Researcher: What is the target, and where does the binder sit?

Modeller: It is a putative pre-16S rRNA nuclease from Rickettsia rickettsii. A helical, 64-residue minibinder covers a partly hydrophobic patch of strands and loops, flanked by helices. All structures and binding outcomes here are predicted from modelled complexes, not measured.

Researcher: The target sequence is: MIIKNLQEFYRLLIPNAPLIAIDYGSKKLGIALSNQELSIAMPLNTITEINTKIVITVLLNIIEKYKVCGVIIGLPIDMSGAVTEQTNIVMKFAEELAKSINLPIYLQDERLTTKAANNLLKSFGVKRKDRNNNDDAVAASMILETVLDSIKNI

The starting binder, our first parent sequence, is: SLQARLLNLAKFNAEMIDAETARENFLVVLNRYVRKAKEQGPGYGVSEEEARELLKRFEEWLAQ

Predicted complex (target, then binder):
């Protein structure tokens, strides 16, 4: 069931179980996972499949494997507050997923998502080798981090 | 502790996907927590030195 209020979403969660976050793109879907304490968000991977039924099947497998207790989907709303074509596509995806799972789904307004600053890692002397496969998962983790931070303030 | 939780989640991540992607994921997360410590205070994140130690411990774990 799609839950519009974060406090209601939080009340439906099972203790000691992770959340999953989804950054739904037109060609790629980014996935992030939390720890069981709901304090850390980490990227997981990217799904490059565009068929909704196949994507949902992959997500069901991840939900079962990690014992996920709730789903967060980033909702792309224009900065003016207008619903866009992408907004409607994501809402349709969320509705289809809701038919297939018994977990609460929370739609996170992406205007509220914290942007990452990437410059600090240069001091580690490490370069990203596979930029094309993980950027959507990183975006999903930023969505998840924002929700986890919001939960701390309830 | 936060450091233990970060390292444990990185190890869990690495068991589920390839090690190179898991390493990149951990670096992204470490960067966030270094930023959080600078912006919000030491209790909210990790220092750069702590992040380097966590990365070293993760790399050692991967090599086993």
């Amino acid at each position: 069931m799609i839950i519009k209020n974060l406090q209601e979403f939080y009340r439906l969660l099972i203790p000691n179980a992770p959340l999953i976050a989804i950054d739904y793109g037109s060609k790629k879907l980014g996935i992030a996972l939390s720890n069981q304490e709901l304090s850390i968000a980490m990227p997981l991977n990217t799904i490059t499949e565009i068929n909704t039924k196949i994507v949902i099947t992959v997500l069901l497998n991840i939900i079962e494997k990690y014992k996920v207790c709730g789903v967060i989907i980033g909702l792309p709303i224009d900065m003016s507050g207008a619903v866009t074509e992408q907004t409607n596509i994501v809402m349709k995806f969320a509705e289809e997923l809701a038919k297939s799972i018994n977990l609460p789904i929370y739609l996170q307004d992406e205007r509220l998502t914290t942007k990452a600053a990437n410059n600090l890692l240069k001091s580690f002397g490490v370069k990203r080798k596979d930029r094309n496969n993980n950027d959507d998962a990183v975006a999903a983790s930023m969505i998840l981090e924002t929700v986890l931070d919001s939960i701390k303030n309830i | 502790s936060l450091q233990a939780r970060l390292l444990n989640l990185a190890k869990f991540n690495a068991e589920m996907i390839d090690a190179e992607t898991a390493r990149e994921n951990f670096l992204v997360v470490l960067n966030r927590y270094v930023r959080k410590a600078k912006e919000q205070g030491p209790g909210y994140g990790v220092s750069e030195e702590e992040a380097r130690e966590l990365l070293k411990r993760f790399e050692e774990w991967l090599a086993q």

With L9A, in helix 1, is binding tightened or loosened?

Modeller: Tightened, the predictions say. Leu9 packs against target Ser34, Asn35, Ile40 and Met42, while alanine keeps only the last two. A smaller side chain may let the helix settle better. L9A joins the parent sequence.

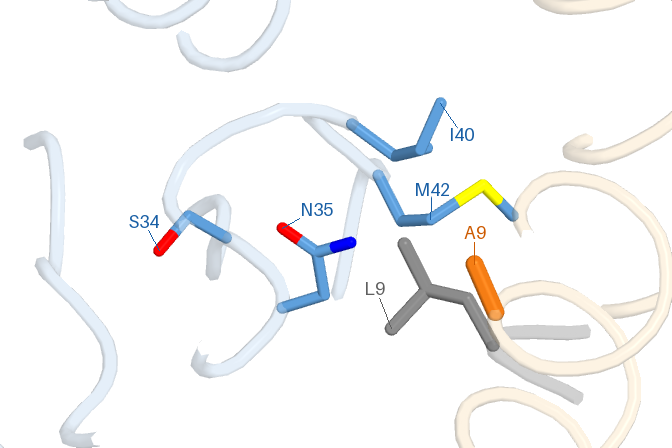
L9A, with the old side chain gray, the new one orange, and target Ser34, Asn35, Ile40 and Met42 blue. Each close-up shows one of several predicted models, with close polar atoms joined by dashes; only those that persist from model to model count as bonds in the text.

Researcher: Is binding enhanced by the N31I variant, in helix 2?

Modeller: No, predicted binding is essentially unaltered. Asn31 hydrogen-bonds to the backbone of target Ala117 and Leu120; isoleucine instead lies against target Leu120, Leu121 and Phe124. Trading polar for hydrophobic contact seems to break even, so Asn31 stays.

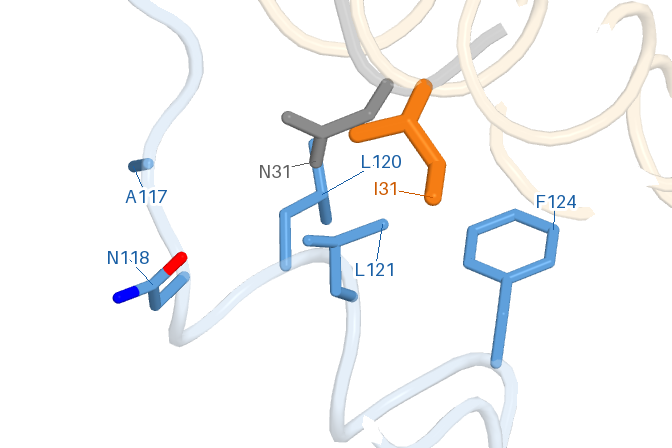
N31I beside target Ala117, Leu120, Leu121 and Phe124.

Researcher: Will E48Y, in helix 3, let the binder engage more strongly?

Modeller: No, about as strongly, by prediction. Glu48 grazes target Leu120, whereas tyrosine meets target Leu121 and Phe124 and hydrogen-bonds to Ser123. The added contact brings no evident benefit, and Glu48 stays.

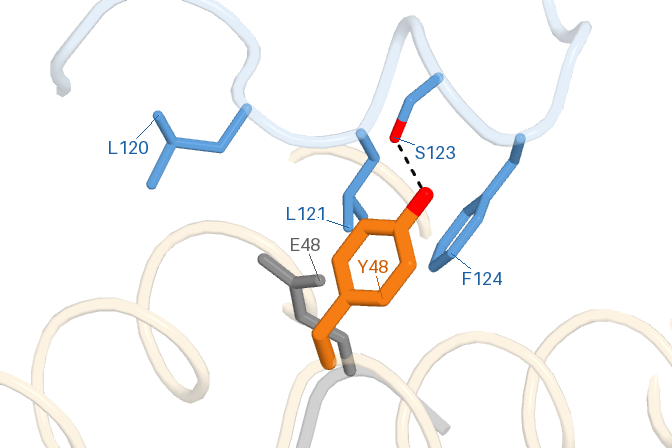
E48Y beside target Leu120, Leu121, Ser123 and Phe124.

Researcher: Does L2F, early in helix 1, compromise binding relative to the parent sequence?

Modeller: No, it is predicted to match it. Phenylalanine rests on target Ile40, which leucine only brushes, but binder Arg5 loses its hydrogen bond to target Ser39. Leu2 is retained.

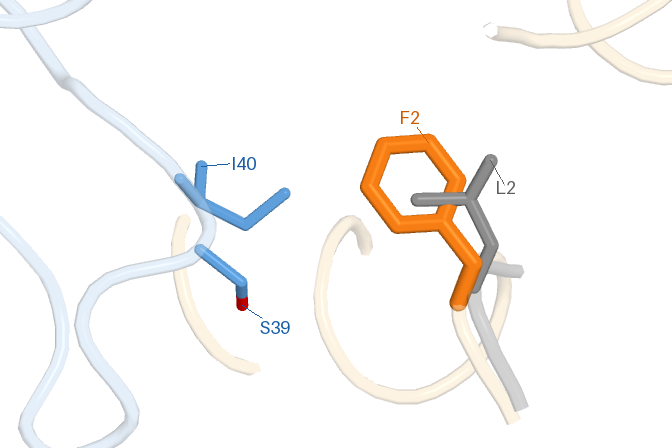
L2F beside target Ser39 and Ile40.

Researcher: Is R35M, in helix 2, good or bad news for binding?

Modeller: Neutral news, as modelled. Arginine's hydrogen bond to the backbone of target Lys115 goes, and methionine scarcely reaches target Ala117. That bond appears dispensable, though Arg35 stays.

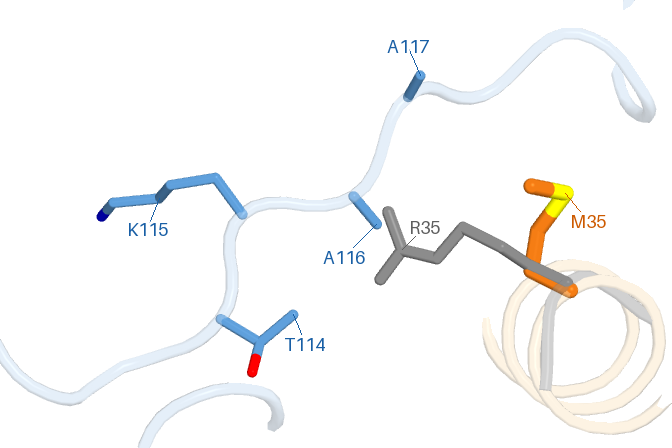
R35M beside target Lys115 and Ala117.

Researcher: How does R32N, also in helix 2, affect the favourability of binding?

Modeller: Computed favourability is unaffected. Arg32 hydrogen-bonds to target Ala41 and Ser141 and forms a salt bridge with Glu145. Asparagine still touches target Met142 and hydrogen-bonds to Glu145, which may suffice. The parent sequence is unchanged.

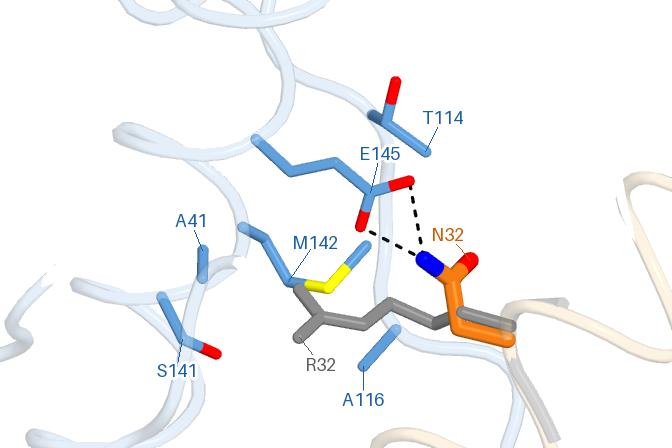
R32N beside target Ala41, Ser141, Met142 and Glu145.

Researcher: With A9S, is binding tightened or loosened?

Modeller: Seemingly neither, in the model. Serine sits against target Ile40 and Met42 just as alanine does, suggesting that small size matters more here than hydrophobicity. Ala9 stays.

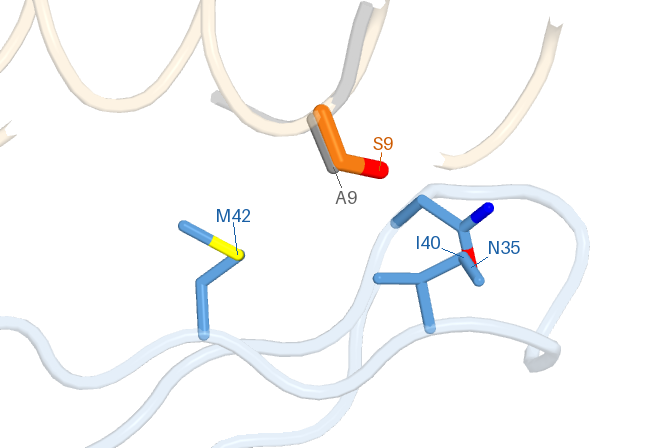
A9S beside target Asn35, Ile40 and Met42.

Researcher: Is binding enhanced by the V34W variant, in helix 2?

Modeller: No, it is expected to be essentially unaltered. Tryptophan keeps valine's contact with target Leu120 and adds Asn119. The ring seems to fit without helping, and is not carried forward.

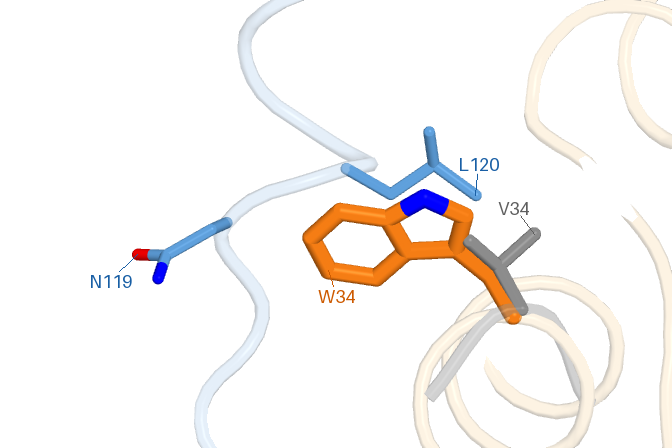
V34W beside target Asn119 and Leu120.

Researcher: Will R35E let the binder engage more strongly?

Modeller: No, predicted engagement is about the same. Glutamate loses the bond to target Lys115 and finds no lasting partner. Positive, neutral and negative side chains fare alike, so charge probably matters little here. Arg35 remains.

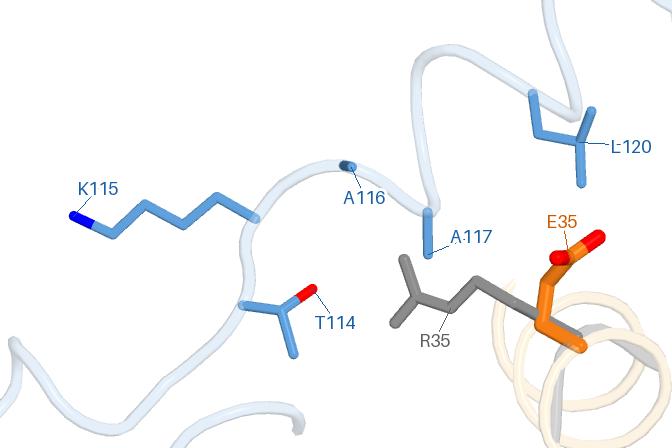
R35E beside target Lys115, Ala117 and Leu120.

Researcher: Does R5I, in helix 1, compromise binding?

Modeller: Yes, predicted binding is severely compromised. Arg5 hydrogen-bonds to target Ser39 and leans on Ile40, whereas the variant cannot be placed reliably, so its contacts are unknown. L2F and R35E lose that bond harmlessly, so it alone is an unlikely explanation. Arg5 stays.

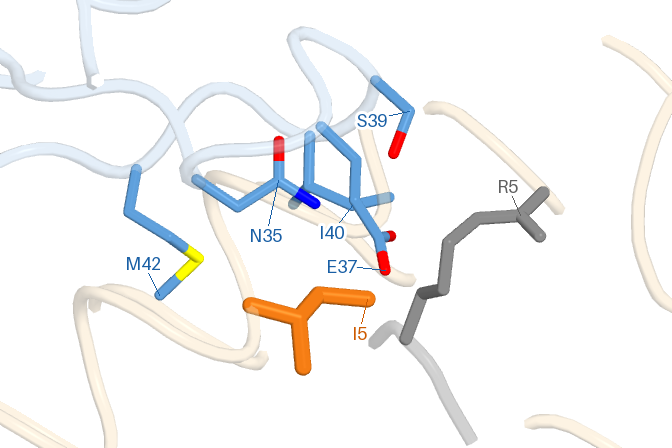
R5I laid onto the parent sequence's pose, beside target Glu37, Ser39 and Ile40.

Researcher: Is N25G, in helix 2, good or bad news?

Modeller: Bad: modelled binding suffers greatly. Asn25 hydrogen-bonds to the target's Pro43 backbone and Asn134, while glycine merely skims target Met42 and Pro43. The substitution probably removes a polar anchor, and glycine may also loosen the helix. Asn25 stays.

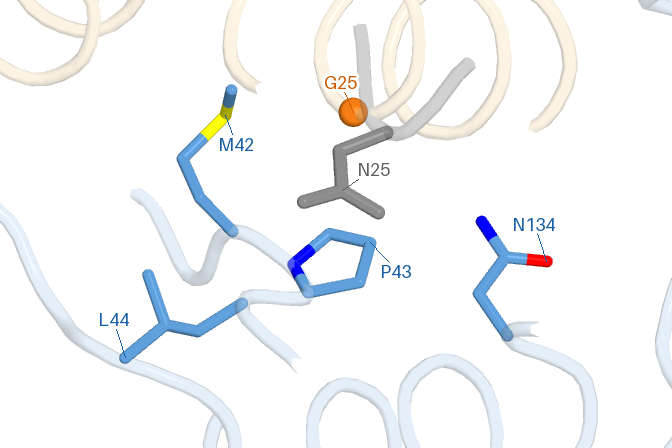
N25G beside target Met42, Pro43, Leu44 and Asn134.

Researcher: How does L6W, in helix 1, affect the favourability of binding?

Modeller: It goes down, by prediction. Both side chains contact target Ile40, but contacts shift elsewhere: some form, while binder Ala9 leaves target Met42 and binder Arg5 loses its bond to target Ser39. The bulky ring may displace the helix. Leu6 stays.

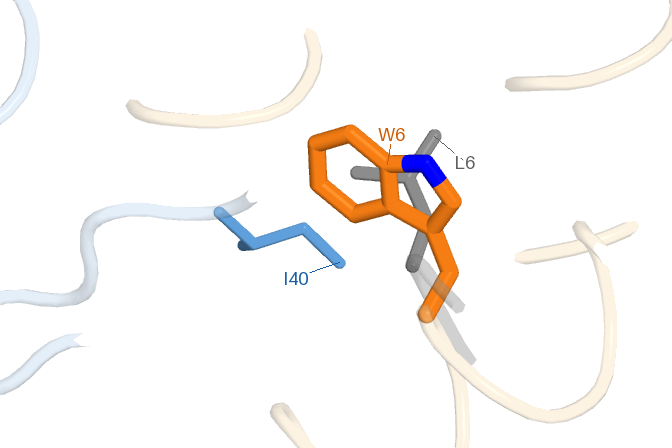
L6W beside target Ile40.

Researcher: With E15P, late in helix 1, is binding tightened or loosened?

Modeller: Tightened, by the look of the prediction. Glu15 has no stable target contact, and proline only brushes target Tyr66. Nearby, binder Asn13 moves from target Met42 to Leu33 and Leu44, and binder Ile17 gains target Asn45. Proline restricts the backbone and may reshape the helix end, helping indirectly. E15P joins the parent sequence.

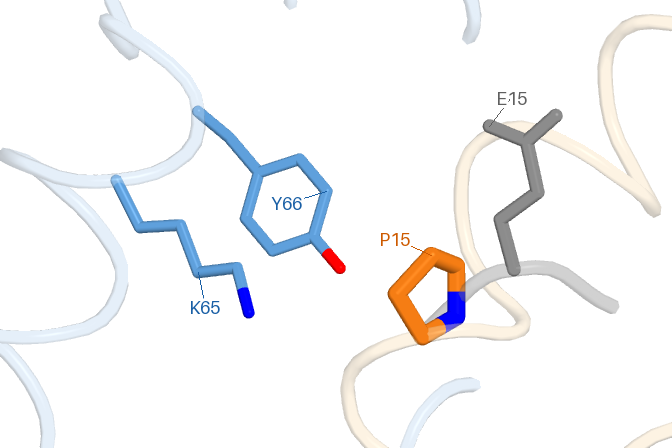
E15P beside target Lys65 and Tyr66.

Researcher: Is binding enhanced by the N13Q variant, in helix 1?

Modeller: No, computed binding is essentially unaltered. Glutamine keeps the hydrogen bond to the target's Pro43 backbone, swaps target Leu33 for Met42, and bonds through its own backbone to target Tyr66. The two amides seem interchangeable, so the parent sequence stands.

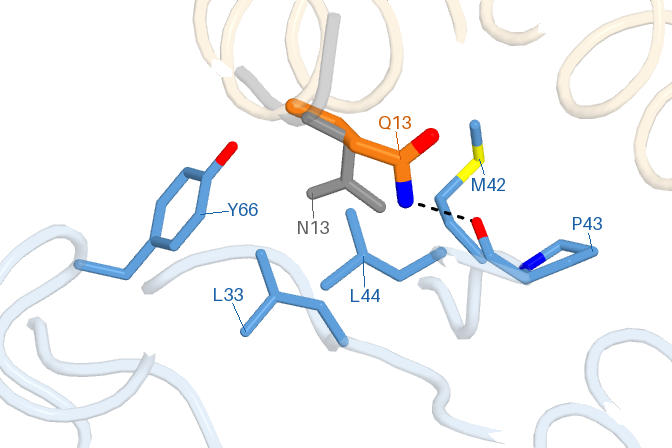
N13Q beside target Leu33, Met42, Pro43, Leu44 and Tyr66.

Researcher: Will N13A let the binder engage more strongly?

Modeller: Yes, more strongly, as predicted. Asparagine's contacts with target Leu33, Pro43 and Leu44 vanish, but the backbones of binder Ala13 and Met16 hydrogen-bond to target Tyr66. Binder Phe12 also gains target Leu33, and binder Phe26 gains target Met42. A small residue plausibly lets its neighbours close in. N13A is carried forward.

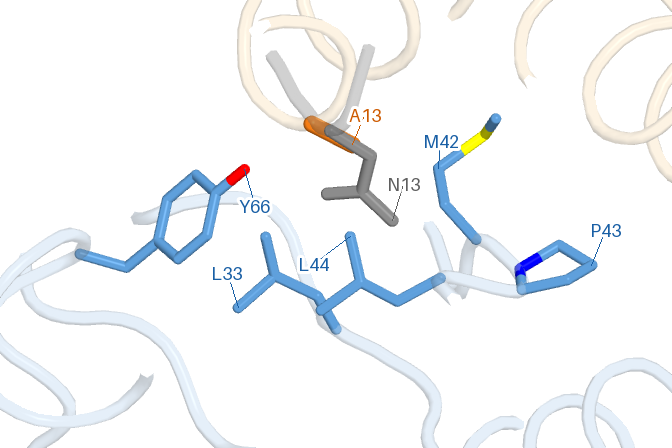
N13A beside target Leu33, Met42, Pro43, Leu44 and Tyr66.

Researcher: Does R32N compromise binding relative to this new parent sequence?

Modeller: No, the variant matches it in predicted binding. Arginine's bond to target Ser141 and salt bridge to Glu145 give way to a hydrogen bond with Glu145. Again a neutral polar partner seems adequate. Arg32 stays.

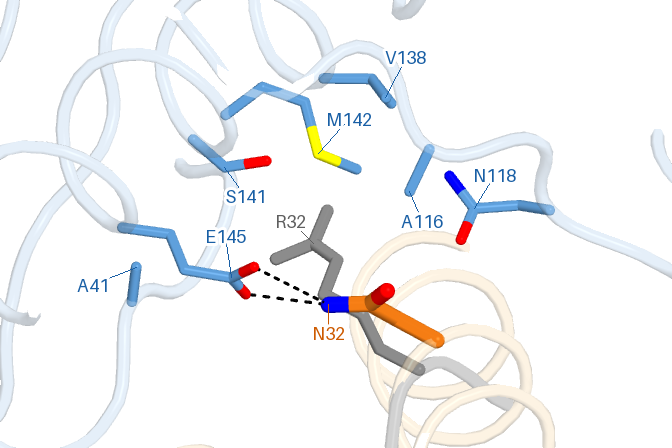
R32N beside target Ser141, Met142 and Glu145.

Researcher: Is R5I good or bad news in this background?

Modeller: Neutral news this time, as modelled. Arg5 now hardly reaches target Ser39 and Ile40, and isoleucine nestles against Ile40. With E15P and N13A both present, the interface may depend less on this position. Arg5 is retained.

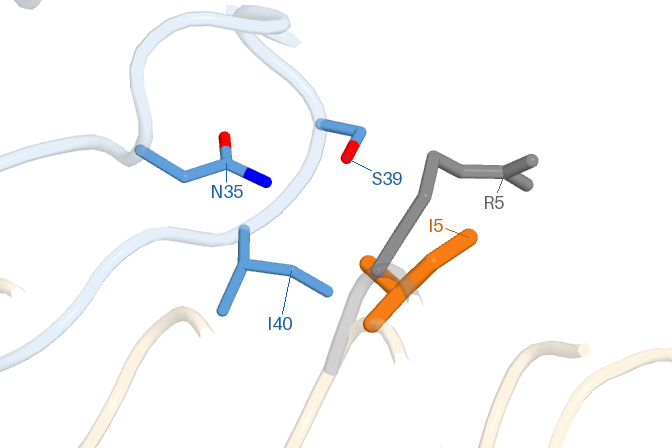
R5I beside target Asn35, Ser39 and Ile40.

Researcher: How does M16Y, at the end of helix 1, affect the favourability of binding?

Modeller: It is predicted to be unaffected. Tyrosine keeps methionine's contacts with target Ile62, Lys65 and Tyr66 and adds Leu44 and Asn45, but binder Ile17 loses target Asn45. Packing may simply be redistributed. Met16 stays.

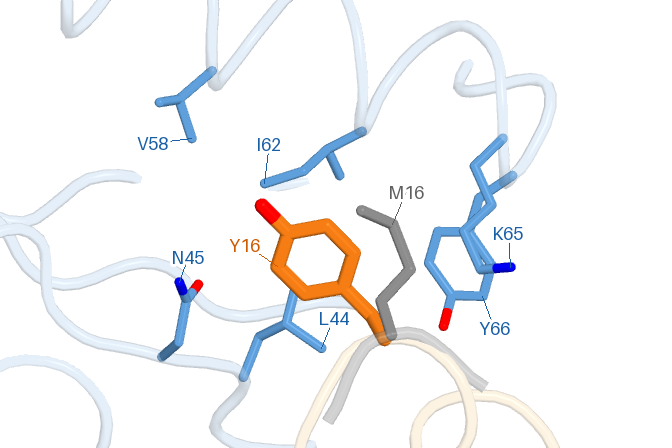
M16Y beside target Leu44, Asn45, Ile62, Lys65 and Tyr66.

Researcher: Which design comes out best overall?

Modeller: The one combining L9A, E15P and N13A, with a confidently modelled interface and far better predicted binding than the start. Its sequence is: SLQARLLNAAKFAAPMIDAETARENFLVVLNRYVRKAKEQGPGYGVSEEEARELLKRFEEWLAQ

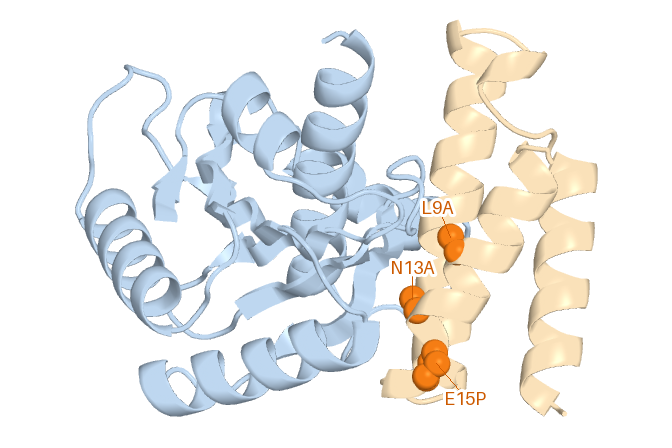
The final complex, with the target pale blue, the binder pale orange and side chains that differ from the start as orange spheres.

Researcher: So what does this target want from a binder?

Modeller: The predictions favour hydrophobic cover over target Ile40, Met42 and Pro43, supplied by binder Leu6, Ala9, Phe26, Val29 and Tyr33. Binder Phe12 and Met16 pack around target Tyr66, with tyrosine also acceptable at 16. Small residues at binder positions 9 and 13, and proline at 15, appear to help these surfaces meet.

Among polar contacts, they favour binder Asn25 bonding to the backbone of target Pro43 and Leu44. Target Glu145 pairs with binder Lys36 and a hydrogen-bond donor at 32, either arginine or asparagine.

They argue against glycine at binder position 25 and tryptophan at 6, while isoleucine at 5 is tolerated only in the later background. Extra packing around target Leu120 and Phe124 earns no predicted gain.